The target is arsenate reductase from Chitinophagaceae.

Target sequence: MITIYGIKNCDTMQKALKWLDARGTEYVFHNYKESGIDKATITEWLKQLPLDKVVNLRSTTYKELTAEEKAGVTDKTKAIALMMKHNSLIKRPLWDFGNGKFYLGWNEKELSELI

Starting nanobody, numbered sequentially along its chain: QVQLQESGGGLVQAGGSLRLSCAASGNTLNITLRGWYRQAPGKERELVAGIWSDGYILYADSVKGRFTISRDNAKNTVYLQMNSLKPEDTAVYYCAVRRSTGGTPERVFSYWGQGTQVTVSS

Co-folded model of the target and the binder:
Amino acid sequence: MITIYGIKNCDTMQKALKWLDARGTEYVFHNYKESGIDKATITEWLKQLPLDKVVNLRSTTYKELTAEEKAGVTDKTKAIALMMKHNSLIKRPLWDFGNGKFYLGWNEKELSELI
Amino acid sequence: QVQLQESGGGLVQAGGSLRLSCAASGNTLNITLRGWYRQAPGKERELVAGIWSDGYILYADSVKGRFTISRDNAKNTVYLQMNSLKPEDTAVYYCAVRRSTGGTPERVFSYWGQGTQVTVSS
Repeated sequence: MITIYGIKNCDTMQKALKWLDARGTEYVFHNYKESGIDKATITEWLKQLPLDKVVNLRSTTYKELTAEEKAGVTDKTKAIALMMKHNSLIKRPLWDFGNGKFYLGWNEKELSELI
Repeated sequence: QVQLQESGGGLVQAGGSLRLSCAASGNTLNITLRGWYRQAPGKERELVAGIWSDGYILYADSVKGRFTISRDNAKNTVYLQMNSLKPEDTAVYYCAVRRSTGGTPERVFSYWGQGTQVTVSS
């Protein structure tokens, strides 16, 4: 079972969801606007995904952080806390393929080979 | 929870037309996609045409300009008008709907019809 994480009203997210629909792939969608994300989940992602890729440094949310918060983004413990507080910091889509592997972002060719 | 009944398949000469129908019954709440998929022998199932609840419509490149998906909400029915049929259109055609549980986490899953055979002779 694939789980995909993100925000539903994002263009890239909608493209990913429609692509899964067209393939007939069943999925679970975790919408950050409806619920947060727990520390254990982010911790599992960071075992495979680099912290500086998971945190979206280009987001409006990042740009509006305080100077202290921005300085903390490179520290794993502080970055996890920030992502739990501001879910829009998390780059989307984030894919859990249900086999212990994660993927970050959107690339149709790469995703087709992974699922 | 959702029962789907396809009809309208059959044997037709190349260049001919068929109209497939799919009536849905049971729990039709939170449908996110109504679509037609097909599977030819030895091939993977592919989306032929889909209409999403937000109004987005998608056709497979191989059928664009020849096939038209439509729906009748009052009858809970989706149609596939297939014109200019070719032998390579020969397949079992499946009606499908995708439903969402809503909420978060949101599960999206499919219900499938039994399939209807379309055979296009040259």

All structures and binding outcomes here are computed predictions, and none has been measured.

## Design 1: Positions 56 and 98

With Y to E at position 56 in CDR2 and R to H at position 98 in CDR3, the binder is expected to bind about as tightly as the starting design, which remains the incumbent. E56 keeps the packing against target K18 and adds a salt bridge to it. H98 still packs on target D21 and G24, but trades arginine's salt bridge to D21 for a hydrogen bond and loses the bond to target T25's backbone. Gain and loss may cancel.

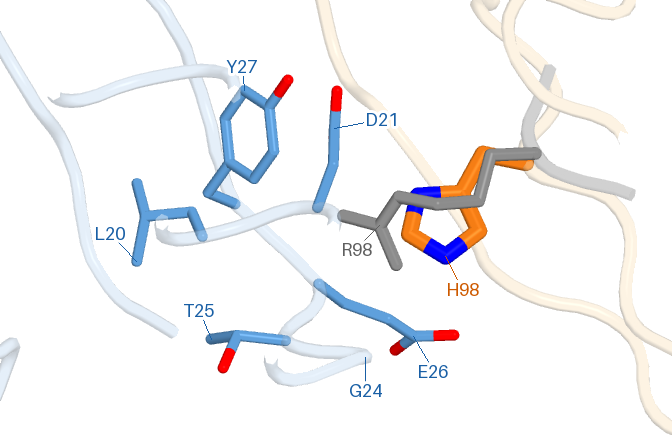
R to H at 98 near target D21, G24 and T25, with the old side chain gray, the new one orange and the target blue. Only one of the repeated predictions is pictured each time, with dashes for its possible hydrogen bonds; the description keeps to bonds found in a majority of the models.

## Design 2: Positions 54 and 110

The predicted effect of D to E at position 54 in CDR2 and S to H at position 110 in CDR3 is neutral, so the incumbent stays. Either acid reaches target K18 for a salt bridge. Position 110 holds target E26 through its backbone, which survives the swap, and histidine's added packing on target G24 brings no evident benefit.

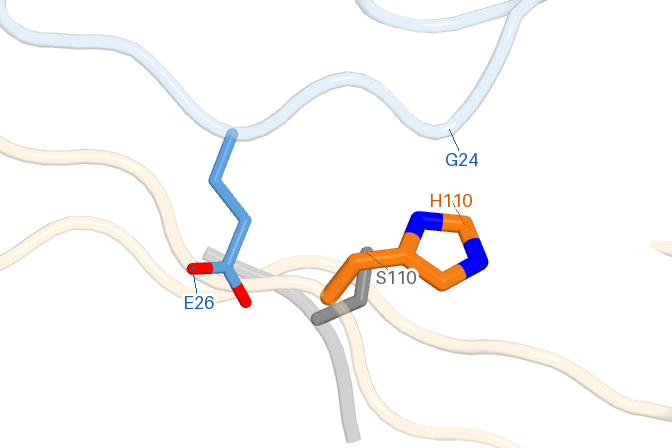
S to H at 110, beside target G24 and E26.

## Design 3: Position 106

For E to Q at position 106 in CDR3, predicted affinity falls. Glutamine keeps the backbone pairing with target F29 but has no charge for the salt bridge to target K8, the likely cause. Binder T104 also loses its hydrogen bonds to target N31 and S35.

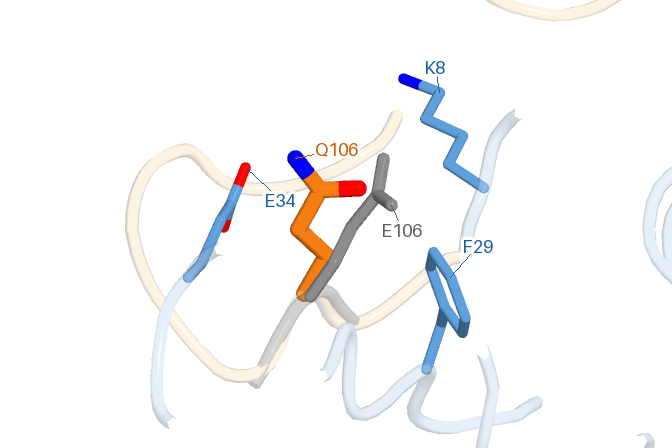
E to Q at 106, with target K8, F29 and E34.

## Design 4: Position 98

Benchmarked against the incumbent, R to G at position 98 ranks far lower for predicted binding. Glycine has no side chain to replace arginine's packing, salt bridge and hydrogen bond around target D21, G24 and T25. The variant cannot be placed reliably on the target, suggesting that this side chain is an anchor.

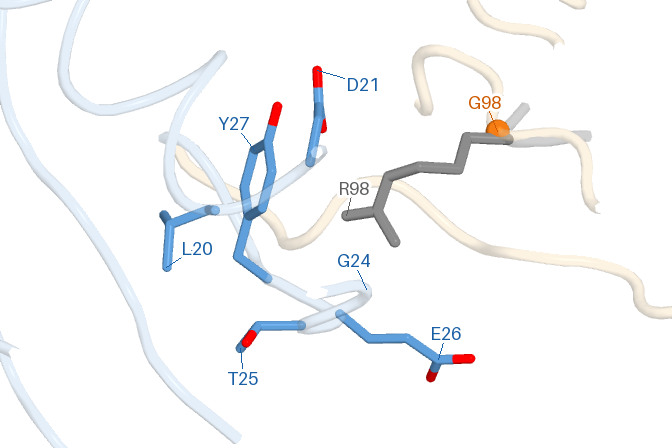
R to G at 98, overlaid on the earlier pose near target D21, G24 and T25.

## Design 5: Position 104

Next is T to G at position 104 in CDR3: predicted binding improves, and this becomes the incumbent. Threonine packed on target E34 and S35 and hydrogen-bonded to N31 and S35. Glycine makes just a backbone bond to S35, while binder R98 gains a bond to target G24's backbone. The local losses don't explain the improvement, but glycine's flexibility may let the loop settle better.

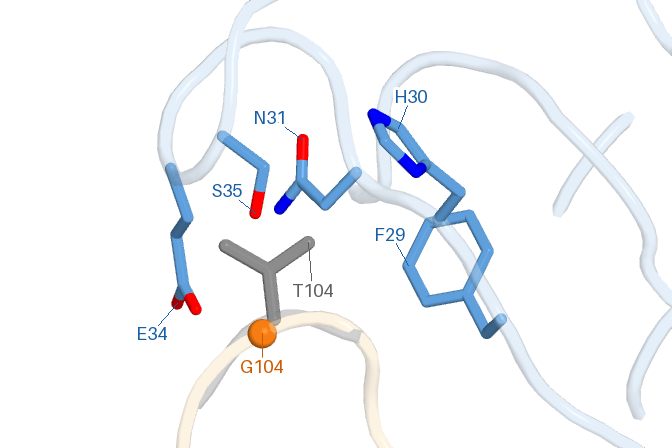
T to G at 104, near target N31, E34 and S35.

## Design 6: Position 52

With W to H at position 52 in CDR2, the binder is expected to bind less tightly. Tryptophan packs on target K18 and D21 and hydrogen-bonds to D21, whereas the smaller ring makes no lasting contact. Binder L33 also loses D21, and binder D54 loses its salt bridge, so tryptophan probably steadies the whole patch.

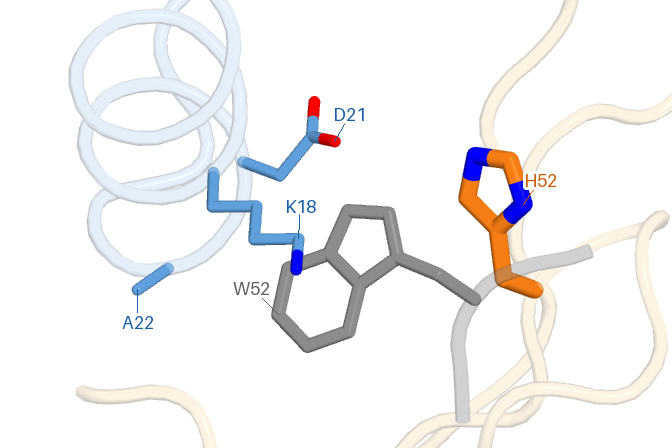
W to H at 52, with target K18, D21 and A22.

## Design 7: Positions 98 and 106

The computed effect of R to I at position 98 with E to Q at position 106 is weaker binding. Isoleucine only grazes target D21 and G24, and both positions lose their salt bridges, to target D21 and K8. The glutamine was already unfavorable alone, so isoleucine's share is uncertain.

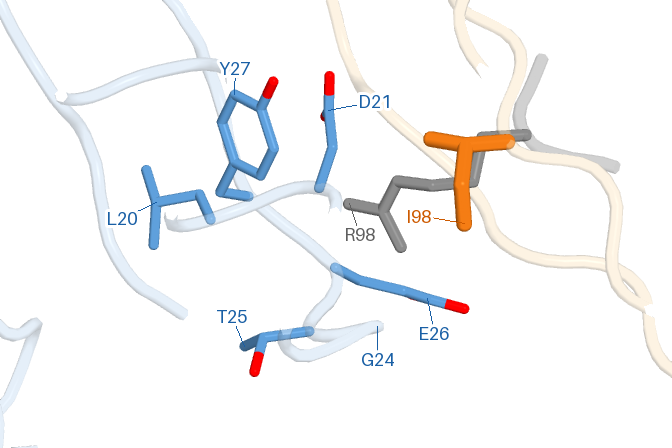
R to I at 98, near target D21, G24 and T25.

## Design 8: Positions 98 and 108

For R to Y at position 98 with V to I at position 108, both in CDR3, predicted affinity drops. Tyrosine preserves the packing and the bonds to the target backbone at G24 and T25, but not the D21 salt bridge. I108 holds target Y27 as valine did. The missing charge is a plausible cause, though the loop also loses packing on target E26 and V28.

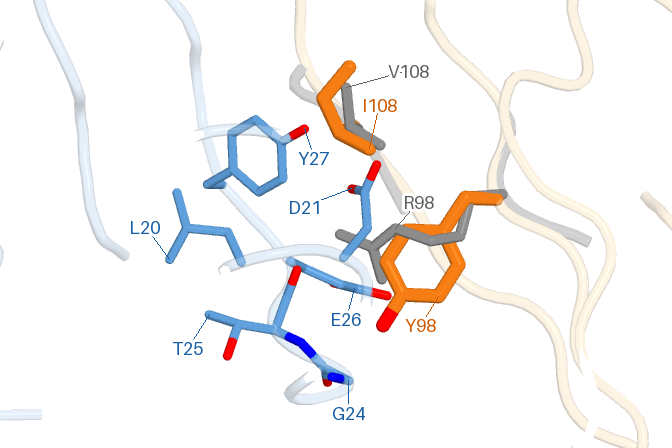
R to Y at 98 and V to I at 108, along target D21 and G24 to Y27.

## Design 9: Position 33

Against the incumbent, L to I at position 33 in CDR1 ranks far lower for predicted binding. Leucine packs on target D21, while isoleucine, which branches closer to the backbone, hardly reaches it. Shape seems to matter, although this small contact change doesn't fully explain so large a drop.

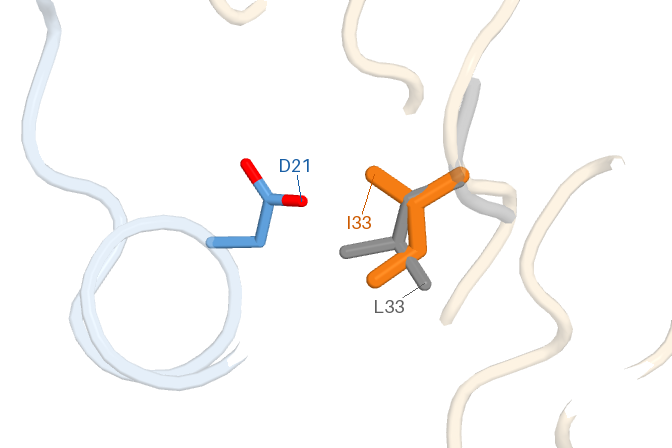
L to I at 33, beside target D21.

## Design 10: Positions 104 and 109

Now come G to M at position 104 and F to H at position 109 in CDR3: predicted binding worsens sharply. Methionine packs on target E34 but gives up the backbone bond to S35, and binder R98 loses its bond to target G24. H109 keeps the packing on target E26 and adds a hydrogen bond. Bulk at 104 may undo glycine's benefit, but neither mutation is isolated.

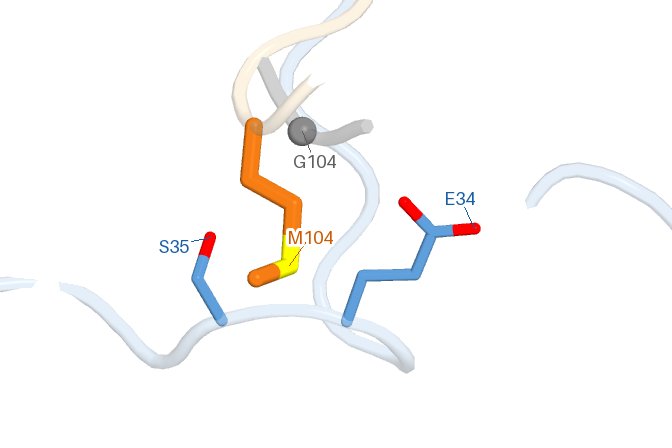
G to M at 104, with target E34 and S35.

## Design 11: Positions 103 and 109

With G to T at position 103 and F to M at position 109, both in CDR3, the binder is expected to bind about as tightly, and the incumbent stays. Position 103 only brushes target E34 either way, and methionine takes over the packing on target E26. Lost contacts with target V28 and S35 carry no apparent net cost.

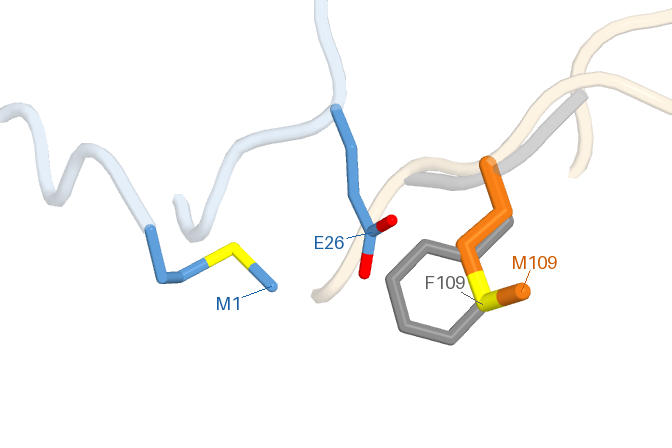
F to M at 109, with target M1 and E26.

## Design 12: Positions 58 and 106

The predicted effect of L to D at position 58 in CDR2 with E to F at position 106 is a large reduction in binding. Position 58 loses its faint contact with target A22. F106 keeps the backbone pairing and packs on target F29, but forfeits the K8 salt bridge. That fits the glutamine result, though the aspartate may also contribute.

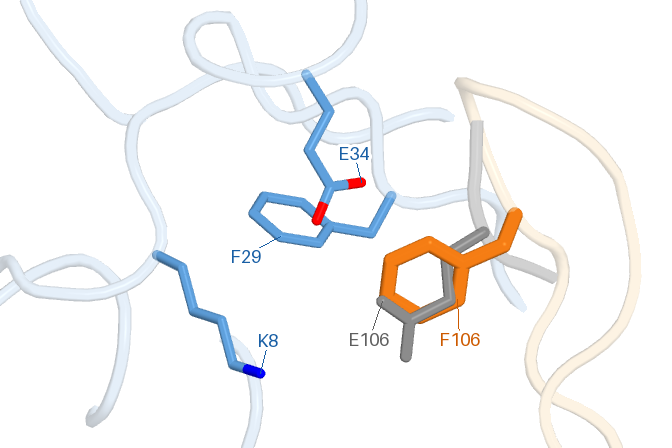
E to F at 106, among target K8, F29 and E34.

## Design 13: Positions 56 and 104

For Y to V at position 56 with G to Q at position 104, modelled affinity falls. Valine still packs on target K18. Glutamine, like methionine, exchanges the backbone bond to target S35 for packing on E34. This again hints that 104 prefers no side chain, without ruling out a cost from valine.

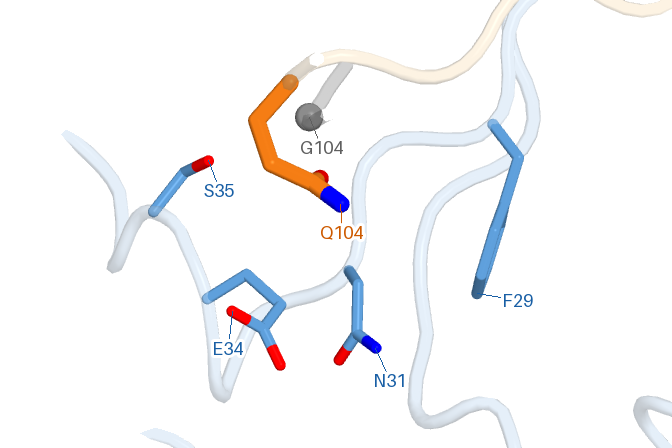
G to Q at 104, near target N31, E34 and S35.

## Design 14: Positions 52 and 98

Compared with the incumbent, W to M at position 52 with R to G at position 98 ranks far lower for predicted binding. Both original side chains gripped target D21, and without them no reliable pose emerges. Glycine at 98 did this alone, so we learn little about methionine.

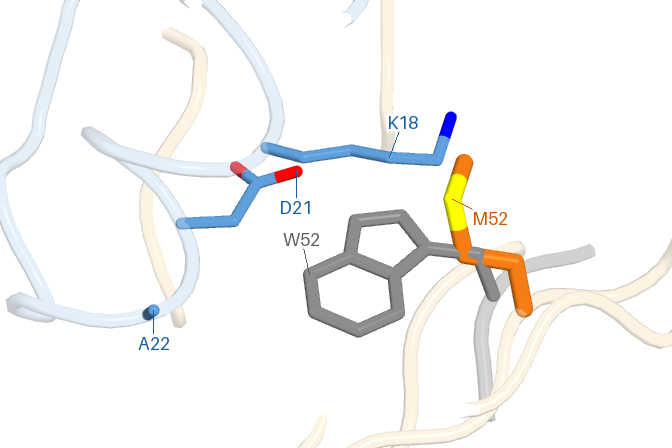
W to M at 52, overlaid on the earlier pose by target K18, D21 and A22.

## Design 15: Positions 105 and 107

Here the mutations are P to I at position 105 and R to V at position 107 in CDR3: predicted binding improves, giving a new incumbent. Proline packed on target V28 and H30, and isoleucine packs on H30 and S35. V107 only skims target Y27 and V28, where arginine packed on V28. Binder G104 swaps its bond to target S35 for backbone pairing with N31. The loop may now lie better along the target's strand, though neither mutation can be credited alone.

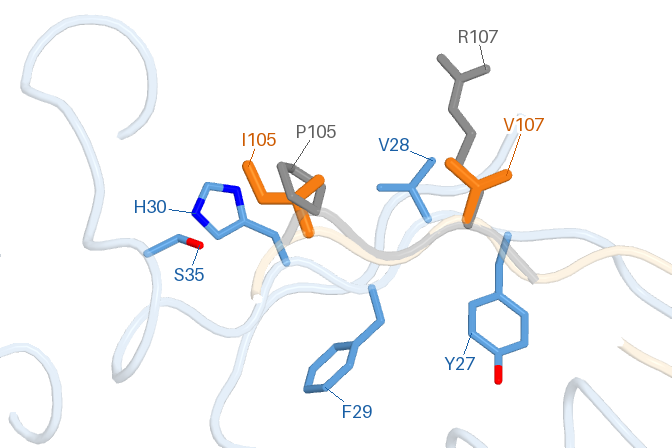
P to I at 105 and R to V at 107, with target Y27 to H30 and S35.

## Design 16: Position 108

With V to P at position 108, the binder is expected to bind much less tightly. Proline still packs on target Y27, but the backbone hydrogen bond to that residue disappears, and binder F109 leaves target E26. Proline lacks a backbone NH, which probably disrupts the strand pairing.

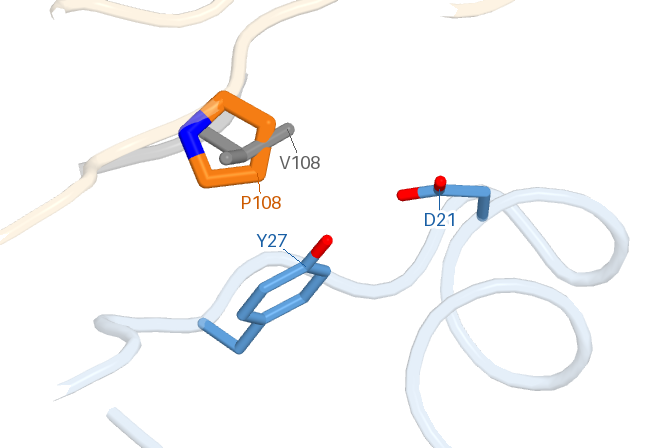
V to P at 108, with target D21 and Y27.

## Design 17: Position 52

The computed effect of W to I at position 52 is reduced binding. Like histidine, isoleucine makes no stable target contact. Binder L33 loses target D21, and binder D54 and Y56 lose K18, while framework residues pick up target R23 and G24. The nanobody seems to shift without the large ring.

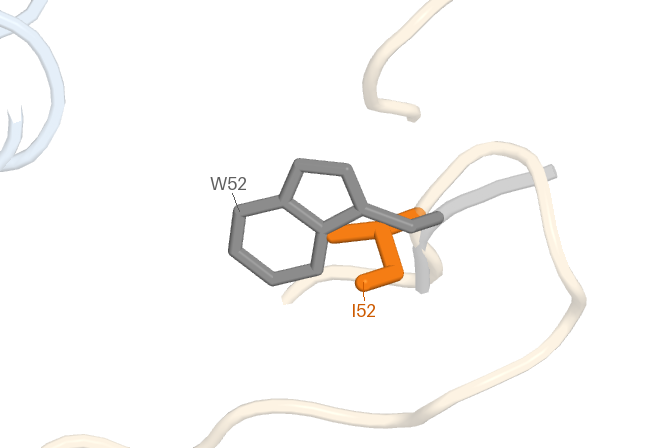
W to I at 52, with the old binder overlaid on the new pose and no target residue near enough to draw.

## What the target wants

The best predicted binder is design 15, which carries T to G at 104, P to I at 105 and R to V at 107.

Final sequence: QVQLQESGGGLVQAGGSLRLSCAASGNTLNITLRGWYRQAPGKERELVAGIWSDGYILYADSVKGRFTISRDNAKNTVYLQMNSLKPEDTAVYYCAVRRSTGGGIEVVFSYWGQGTQVTVSS

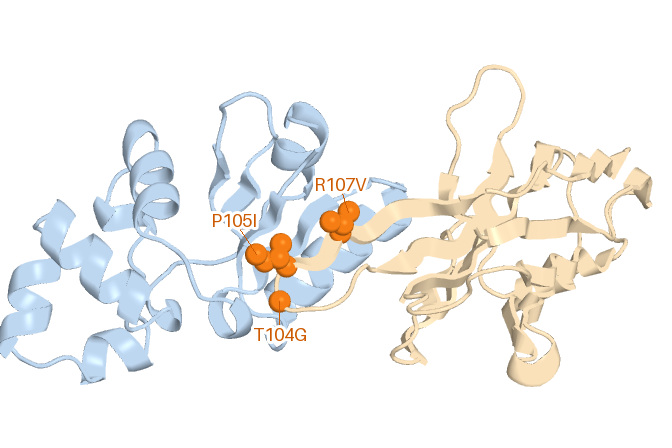
The final complex, with the target pale blue, the binder pale orange and mutated side chains as orange spheres.

The predictions favor a binder that holds two patches. Around the target helix bearing K18 and D21, they favor leucine at binder position 33, tryptophan's large ring at 52 and arginine's long, positive side chain at 98, all converging on D21. Either acid at binder position 54 can pair with K18.

Along the target's E26 to N31 stretch, they favor CDR3 backbone pairing through positions 104, 106 and 108. That means glycine at 104, glutamate at 106 to meet target K8, and a residue such as valine with a free backbone NH at 108. Isoleucine at 105 and valine at 107 are favored as a pair, while 103, 109 and 110 appear to allow some variation.

The mutations to avoid, by these predictions, are isoleucine at 33, smaller side chains at 52, glycine at 98, loss of the charge at 106, proline at 108 and probably bulk at 104.